Mutations in a minibinder against a bacterial MPN domain-containing protein

Target, an MPN domain-containing protein: MKKEVVKFIRLKQERIKIEGWEQLSASAISTPYDTVNLVEPFLKEADREMMLVIGLDTKNKPTVISIVAMGTLNQSTVSTREVFKPLLLSNSIRFIVVHNHPSGNTNPSKNDLKFTHKLKKAGDMMEIYLLDSIIYGDSIRSLLANDWGGIDIDKI

Starting binder: MTKEEGIEHLREFIAIVEGLMYGVEHGEMVRAPNAFDLRTGKVASHDTPERAKRLYKRLKRAYKRPKRLLKEAES

Computed backbone of the complex, before any changes:
């Protein structure tokens, strides 16, 4: 990932052009690793939990990247409004969420499962579908992708 | 998810949709300042009357079922 993408997050309150942004949407997302490769520079050295949302178009190409929560992540700090507003504005039809565990441990907490379920239900209502919820740590954990050990969030 | 959590989720969702619809109805630009739109290279916003109209129609459709479900749950 180029250094220009890292500037995007650090300078969100400034009107600075981010070079190379066109390359971020050039390739379709087909695996959890494609998602992590896209957003890892934003998460790798974070000292607290944070959540990113990635919107996708009909070809599963990224349309938007947004910071939607920082700090302890739970149902009250992961706002449906902050997640869906950028998705609506970018005309996305699917999305992926990624958050980090600074400890490196990628086992999902009870809170991780609850906010993932909340976002899935909201996505079904909005017809903007949650494809995956990914935990970034020493490795990655895909919570929803069937081919990657995903779980049935509706049964937990 | 408990029944109470489900009701709270419905209320939150409806409030978000109604707030966004209010902004569109009153000619306000809706922006997401922490979001970078990879199609335009700008902060995510709606920037044309056509996109605003499409957003409003989508929002109006999206909250019909949640509002009905909430009314049923509270009666």
């Amino acid at each position: 990932m180029k250094k220009e993408v890292v500037k995007f997050i650090r300078l969100k309150q400034e009107r600075i052009k981010i070079e190379g942004w066109e390359q971020l949407s050039a390739s379709a997302i087909s695996t959890p690793y494609d998602t992590v490769n896209l957003v890892e520079p934003f998460l790798k050295e974070a000292d607290r939990e944070m959540m990113l949302v990635i919107g996708l178009d009909t070809k599963n190409k990224p349309t938007v990247i947004s910071i939607v929560a920082m700090g302890t992540l739970n149902q009250s700090t992961v706002s449906t409004r902050e997640v869906f507003k950028p998705l609506l504005l970018s005309n996305s039809i699917r999305f992926i969420v990624v958050h980090n565990h600074p400890s490196g441990n990628t086992n999902p907490s009870k809170n991780d499962l609850k906010f993932t379920h909340k976002l899935k239900k909201a996505g079904d209502m909005m017809e903007i579908y949650l494809l995956d919820s990914i935990i970034y740590g020493d490795s990655i954990r895909s919570l929803l992708a069937n081919d990657w050990g995903g779980i049935d969030i509706d049964k937990i | 998810m408990t029944k109470e959590e489900g009701i709270e989720h419905l209320r939150e969702f409806i409030a978000i949709v109604e707030g966004l619809m209010y902004g569109v109805e009153h000619g306000e630009m809706v922006r997401a300042p922490n979001a970078f739109d990879l199609r335009t290279g700008k902060v995510a916003s709606h920037d044309t009357p056509e996109r605003a109209k499409r957003l409003y129609k989508r929002l109006k459709r999206a909250y019909k079922r949640p509002k009905r479900l909430l009314k049923e749950a509270e009666s």

All structures and binding effects described here are computed predictions, not measurements.

(1) Predicted binding after mutating binder alanine 35 to glutamate is greatly reduced relative to the starting design, which remains the incumbent. Ala35, in the first strand, rests against target Ser66 and Pro86, whereas the mutant cannot be placed reliably. A long, charged side chain probably fits poorly there.

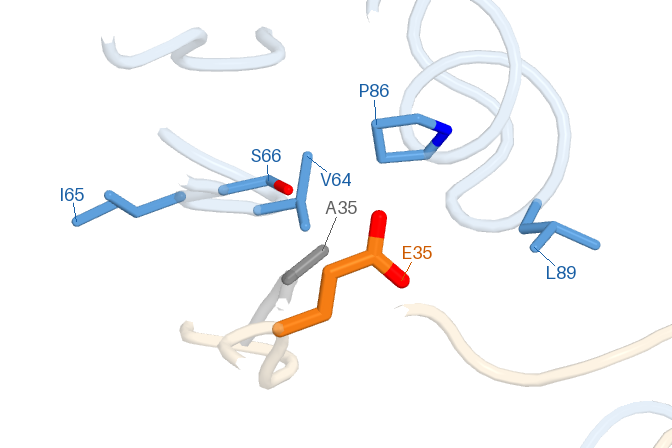
Alanine 35 to glutamate, with the old side chain in gray, the new in orange, and target residues including Ser66 and Pro86 in blue. Each close-up shows one of several predicted models, with close polar atoms joined by dashes; the discussion ignores those that don't recur across predictions.

(2) Consider alanine 35 to leucine, which is predicted to worsen binding severely. No dependable bound structure emerges for this uncharged replacement either, suggesting that space beside target Ser66 and Pro86 is the limitation.

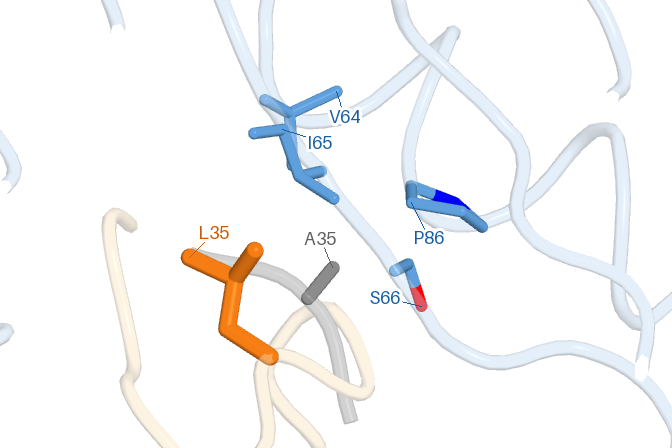
Alanine 35 to leucine, with target Val64, Ile65, Ser66 and Pro86.

(3) Mutating leucine 20 to phenylalanine yields a candidate expected to grip the target far less firmly than the incumbent. Leu20, in the first helix, only grazes target Lys85 and Leu88, yet the mutant has no trustworthy placement. The rigid ring may be too bulky.

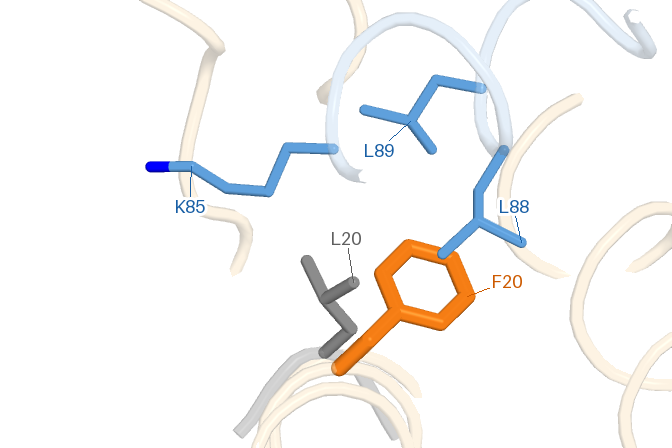
Leucine 20 to phenylalanine, with target Lys85, Leu88 and Leu89.

(4) Changing leucine 59 to phenylalanine makes modelled binding essentially no different. In the second helix, Leu59 brushes target Leu88 and Met126, while the ring settles against Leu88. The closer contact brings no evident benefit, and the incumbent stays.

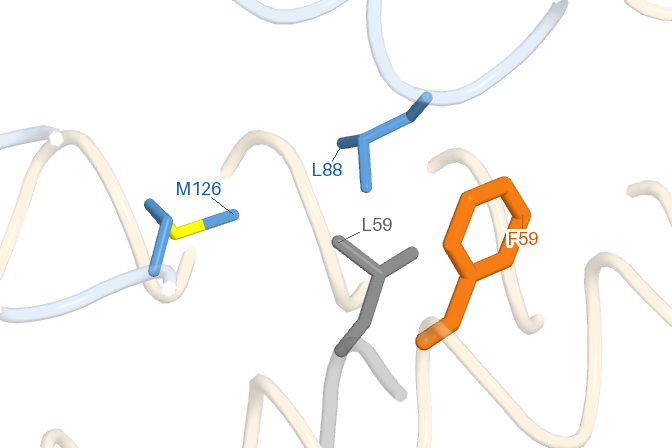
Leucine 59 to phenylalanine, with target Leu88 and Met126.

(5) If asparagine 34 to phenylalanine is introduced, the prediction is severe impairment. Asn34, in the loop before the first strand, hydrogen-bonds through its backbone to target Ser66 and the backbone of Ile67. The aromatic candidate gives no reliable complex, so the fate of those bonds is unknown.

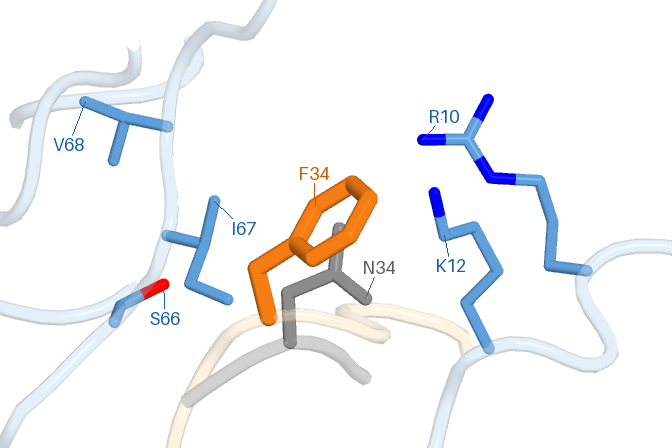
Asparagine 34 to phenylalanine, with target Ser66, Ile67 and Val68.

(6) The binder bearing glycine 41 to phenylalanine is predicted to stick about as well as the incumbent, which is retained. Gly41, in the second strand, scarcely reaches target Trp21, while the ring lies against target Glu22. Binder Glu12 gains a hydrogen bond to target Thr80 as binder Ile16 loses contact with it, so gains and losses may cancel.

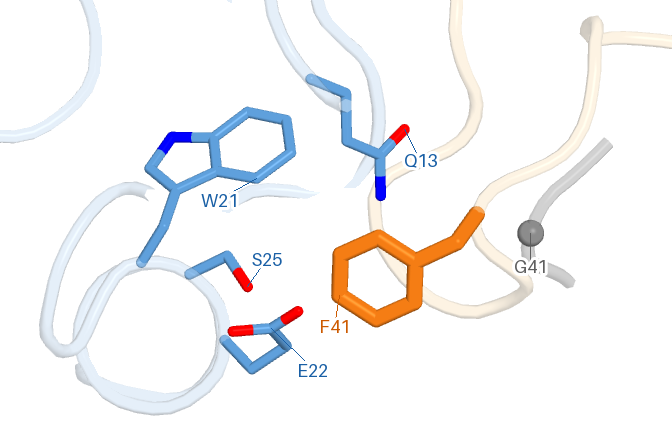
Glycine 41 to phenylalanine, with target Trp21, Glu22 and Ser25.

(7) Computed binding after mutating asparagine 34 to threonine is sharply reduced. Although small and polar, threonine gives no credible placement beside target Ser66 and Ile67. Polarity alone appears insufficient.

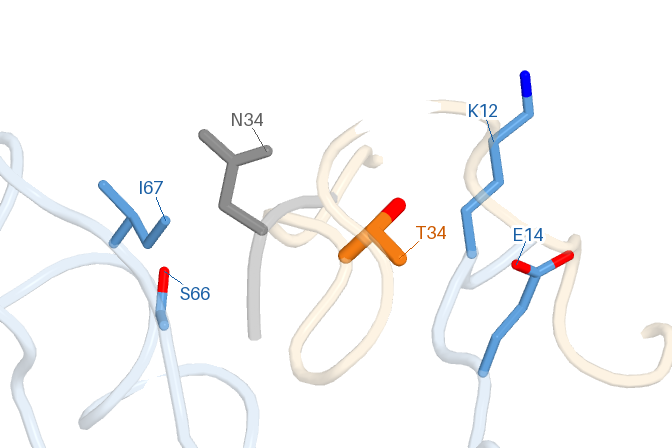
Asparagine 34 to threonine, with target Lys12, Ser66 and Ile67.

(8) Consider asparagine 34 to leucine, which greatly worsens predicted binding. Leucine is near asparagine in size, but the complex is again uncertain. Backbone bonds to target Ser66 and Ile67 do not themselves explain a side-chain preference; asparagine may support a loop shape that all three replacements disfavor.

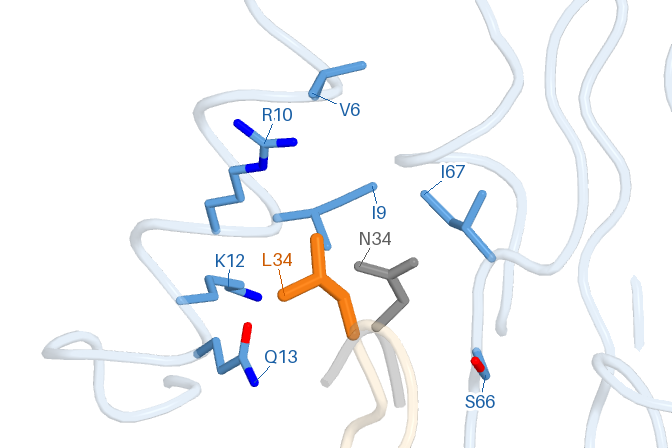
Asparagine 34 to leucine, with target Arg10, Lys12, Ser66 and Ile67.

(9) Mutating alanine 62 to tyrosine yields a candidate modelled to grip about as firmly as the incumbent. This second-helix position trades packing against target Met126 for a glancing contact with target Leu88. Binder Arg39 gains a hydrogen bond to the backbone of target Ser90, perhaps offsetting lost packing. Alanine is kept.

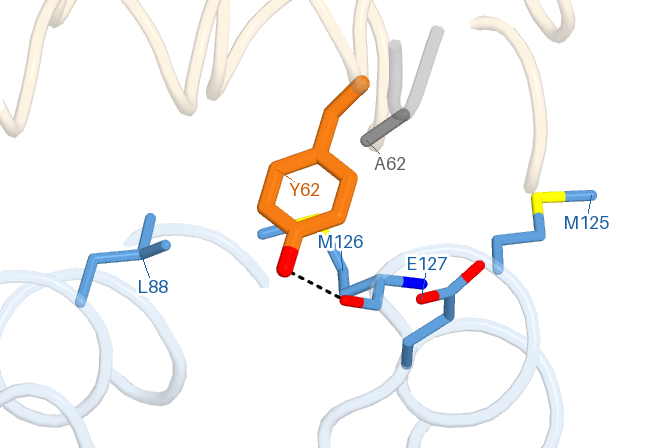
Alanine 62 to tyrosine, with target Leu88, Met125 and Met126.

(10) Changing alanine 32 to valine makes little difference to predicted binding. The loop residue exchanges contact with target Pro86 for target Lys85 and Leu89. A slightly larger nonpolar group seems tolerated, but is not carried forward.

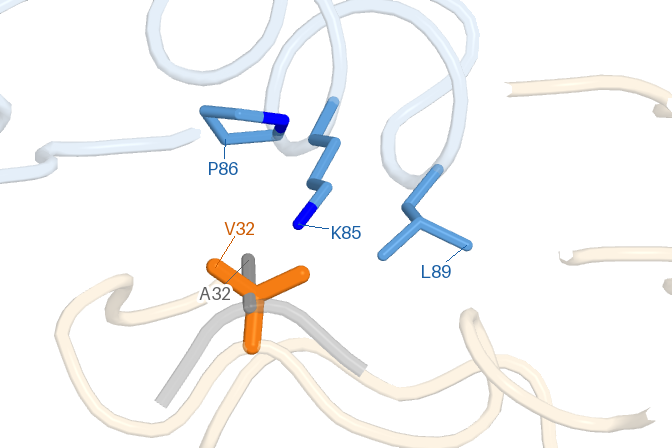
Alanine 32 to valine, with target Lys85, Pro86 and Leu89.

(11) If histidine 9 to leucine is introduced, the computed verdict is improvement, and this candidate becomes the incumbent. His9, in the first helix, lies against target Lys118; leucine keeps that contact and adds target Met125, plausibly because it suits methionine and the hydrocarbon stem of lysine. The binder also shifts: its Glu12 hydrogen-bonds to target Thr80, and its Phe13 leaves target Ala122 and Met125 for Phe84.

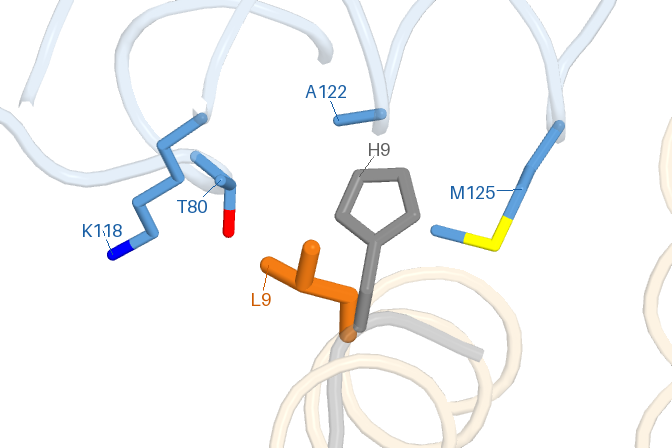
Histidine 9 to leucine, with the old binder superimposed on the new pose beside target Lys118, Ala122 and Met125.

(12) The binder bearing leucine 10 to lysine is expected to stick less well than the new incumbent and is set aside. Both side chains reach target Met125 from the first helix, but a charge probably suits this nonpolar neighbor less. Binder Phe13 also loses contact with target Phe84.

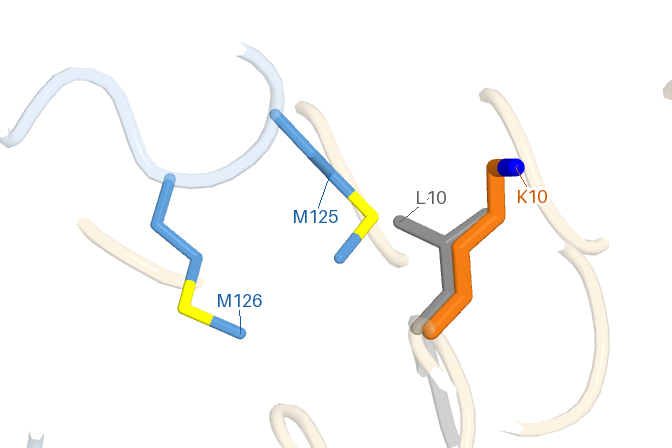
Leucine 10 to lysine, with target Met125 and Met126.

(13) Modelled binding after mutating isoleucine 16 to arginine is greatly reduced. Ile16, in the first helix, rests against target Arg81, and the mutant cannot be positioned with confidence. Repulsion between the two arginines is a plausible cause.

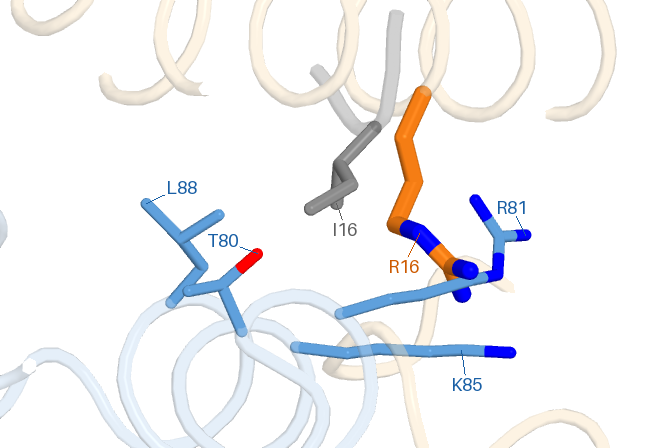
Isoleucine 16 to arginine, with the variant overlaid on the earlier pose beside target Thr80, Arg81 and Lys85.

(14) Consider histidine 46 to aspartate, which improves predicted binding and joins Leu9 in the incumbent. The loop histidine packs against target Leu89 and hydrogen-bonds to its backbone, whereas aspartate hardly meets it. That loss does not explain the gain. The benefit may be indirect, since binder Val30 and Ala44 now contact target Leu89, and binder Ala35 regains target Pro86.

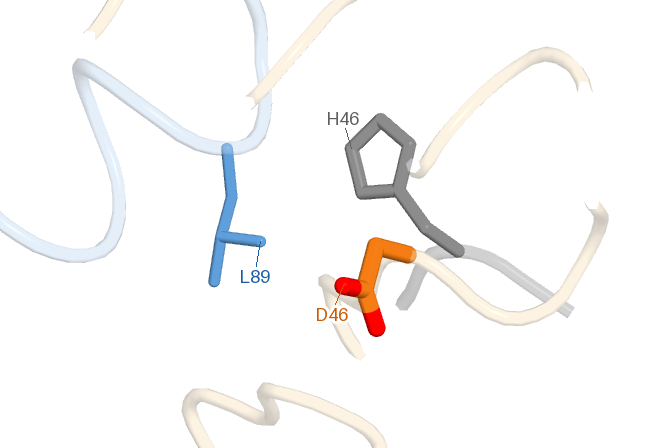
Histidine 46 to aspartate, with target Leu89.

(15) Mutating phenylalanine 13 to leucine yields a candidate predicted to grip far more firmly, and it replaces the incumbent. Both first-helix side chains contact target Thr80, Phe84, Ala122, Met125 and Met126, so the partners alone do not explain the difference. The smaller leucine may let the helix seat better on this largely hydrophobic patch. Consistent with that, binder Glu12 gains a salt bridge to target Lys118, and binder Val17 reaches target Met126.

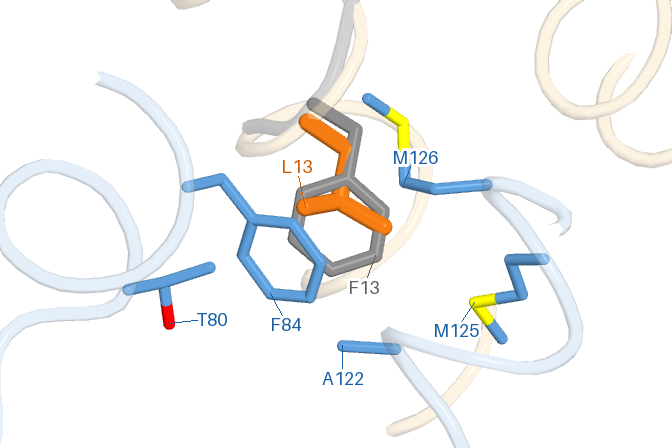
Phenylalanine 13 to leucine, with target Thr80, Phe84, Ala122, Met125 and Met126.

(16) Changing aspartate 46 to asparagine leaves computed binding about the same, and aspartate stays. Both only skim target Leu89. The earlier gain at this position therefore seems to reflect replacing histidine with a smaller residue more than adding negative charge.

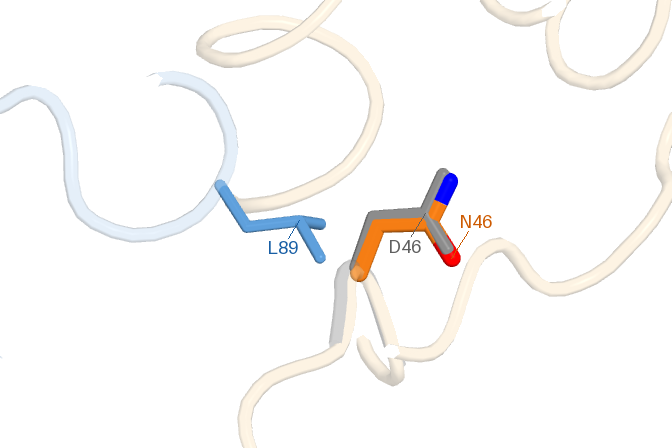
Aspartate 46 to asparagine, with target Leu89.

(17) If arginine 58 to leucine is introduced, the prediction is no appreciable change. From the second helix, Arg58 lies against target Leu88 and Ile128 and hydrogen-bonds to target Asn91 and the Ser92 backbone. Leucine merely rests on Asn91, which suggests that those interactions add little net benefit. The incumbent keeps arginine.

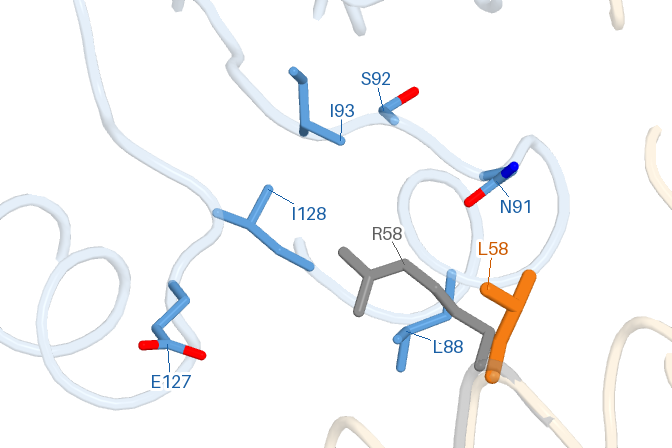
Arginine 58 to leucine, with target Leu88, Asn91, Ser92 and Ile128.

(18) The binder bearing alanine 44 to isoleucine is modelled to stick less well than the incumbent. The larger loop residue keeps target Leu89 and adds Ser90, but binder Asn34 and Ala35 lose their packing against target Ile67 and Pro86, respectively. The added bulk may displace the nearby strand.

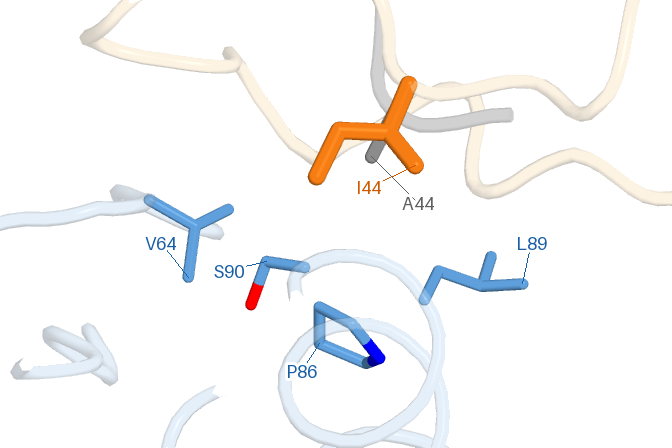
Alanine 44 to isoleucine, with target Pro86, Leu89 and Ser90.

(19) Predicted binding after mutating alanine 32 to threonine is reduced. Threonine retains target Pro86 and adds Leu89, while binder Val17, Ala35 and Leu55 lose contact with target Met126, Pro86 and Leu88, respectively. Because the similarly sized valine is tolerated, albeit in an earlier incumbent, the hydroxyl is a likelier cause than bulk.

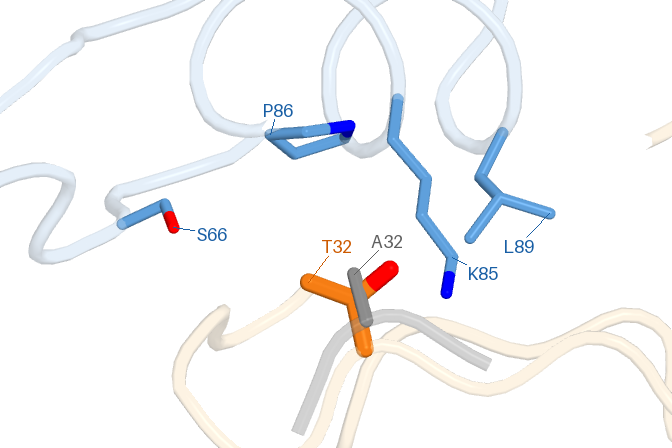
Alanine 32 to threonine, with target Lys85, Pro86 and Leu89.

The best design is candidate 15, which combines histidine 9 to leucine, phenylalanine 13 to leucine and histidine 46 to aspartate. Its predicted binding is far better than that of the start, and its interface is modelled with confidence.

Final binder: MTKEEGIELLRELIAIVEGLMYGVEHGEMVRAPNAFDLRTGKVASDDTPERAKRLYKRLKRAYKRPKRLLKEAES

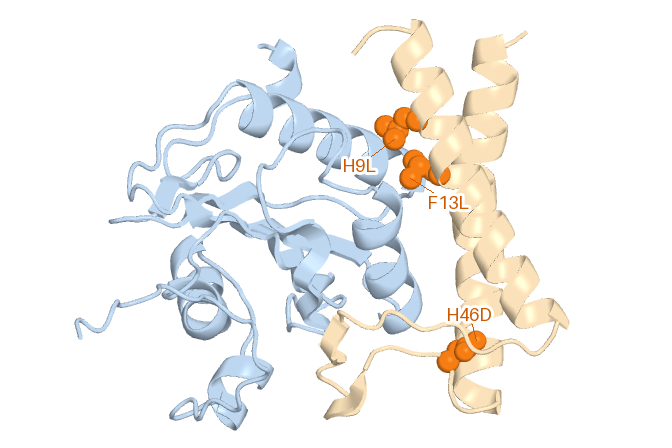
The final complex, with the target in pale blue, the binder in pale orange, and side chains that differ from the start as orange spheres.

The predictions favor an aliphatic face on the binder's first helix, with leucines 9, 10 and 13 gathered around target Met125, Val17 against target Met126, and Ile16 against target Thr80 and Arg81. Alongside this face, binder Glu12 makes polar contacts with target Thr80 and Lys118. Positive charge at binder position 10 or 16 is disfavored, as is phenylalanine at 13 or 20.

They also favor preserving the backbone pairing of binder Asn34, Phe36 and Leu38 with target Ile67, Ile65 and Thr63. In this region the binder does best with asparagine at 34, alanine at 35 and 44, a small nonpolar residue at 32, and aspartate or asparagine at 46. Binder positions 41, 58, 59 and 62 accept the replacements tried without benefit. Extra bulk at 35 or 44 and threonine at 32 are best avoided, even where the new side chain touches more of the target.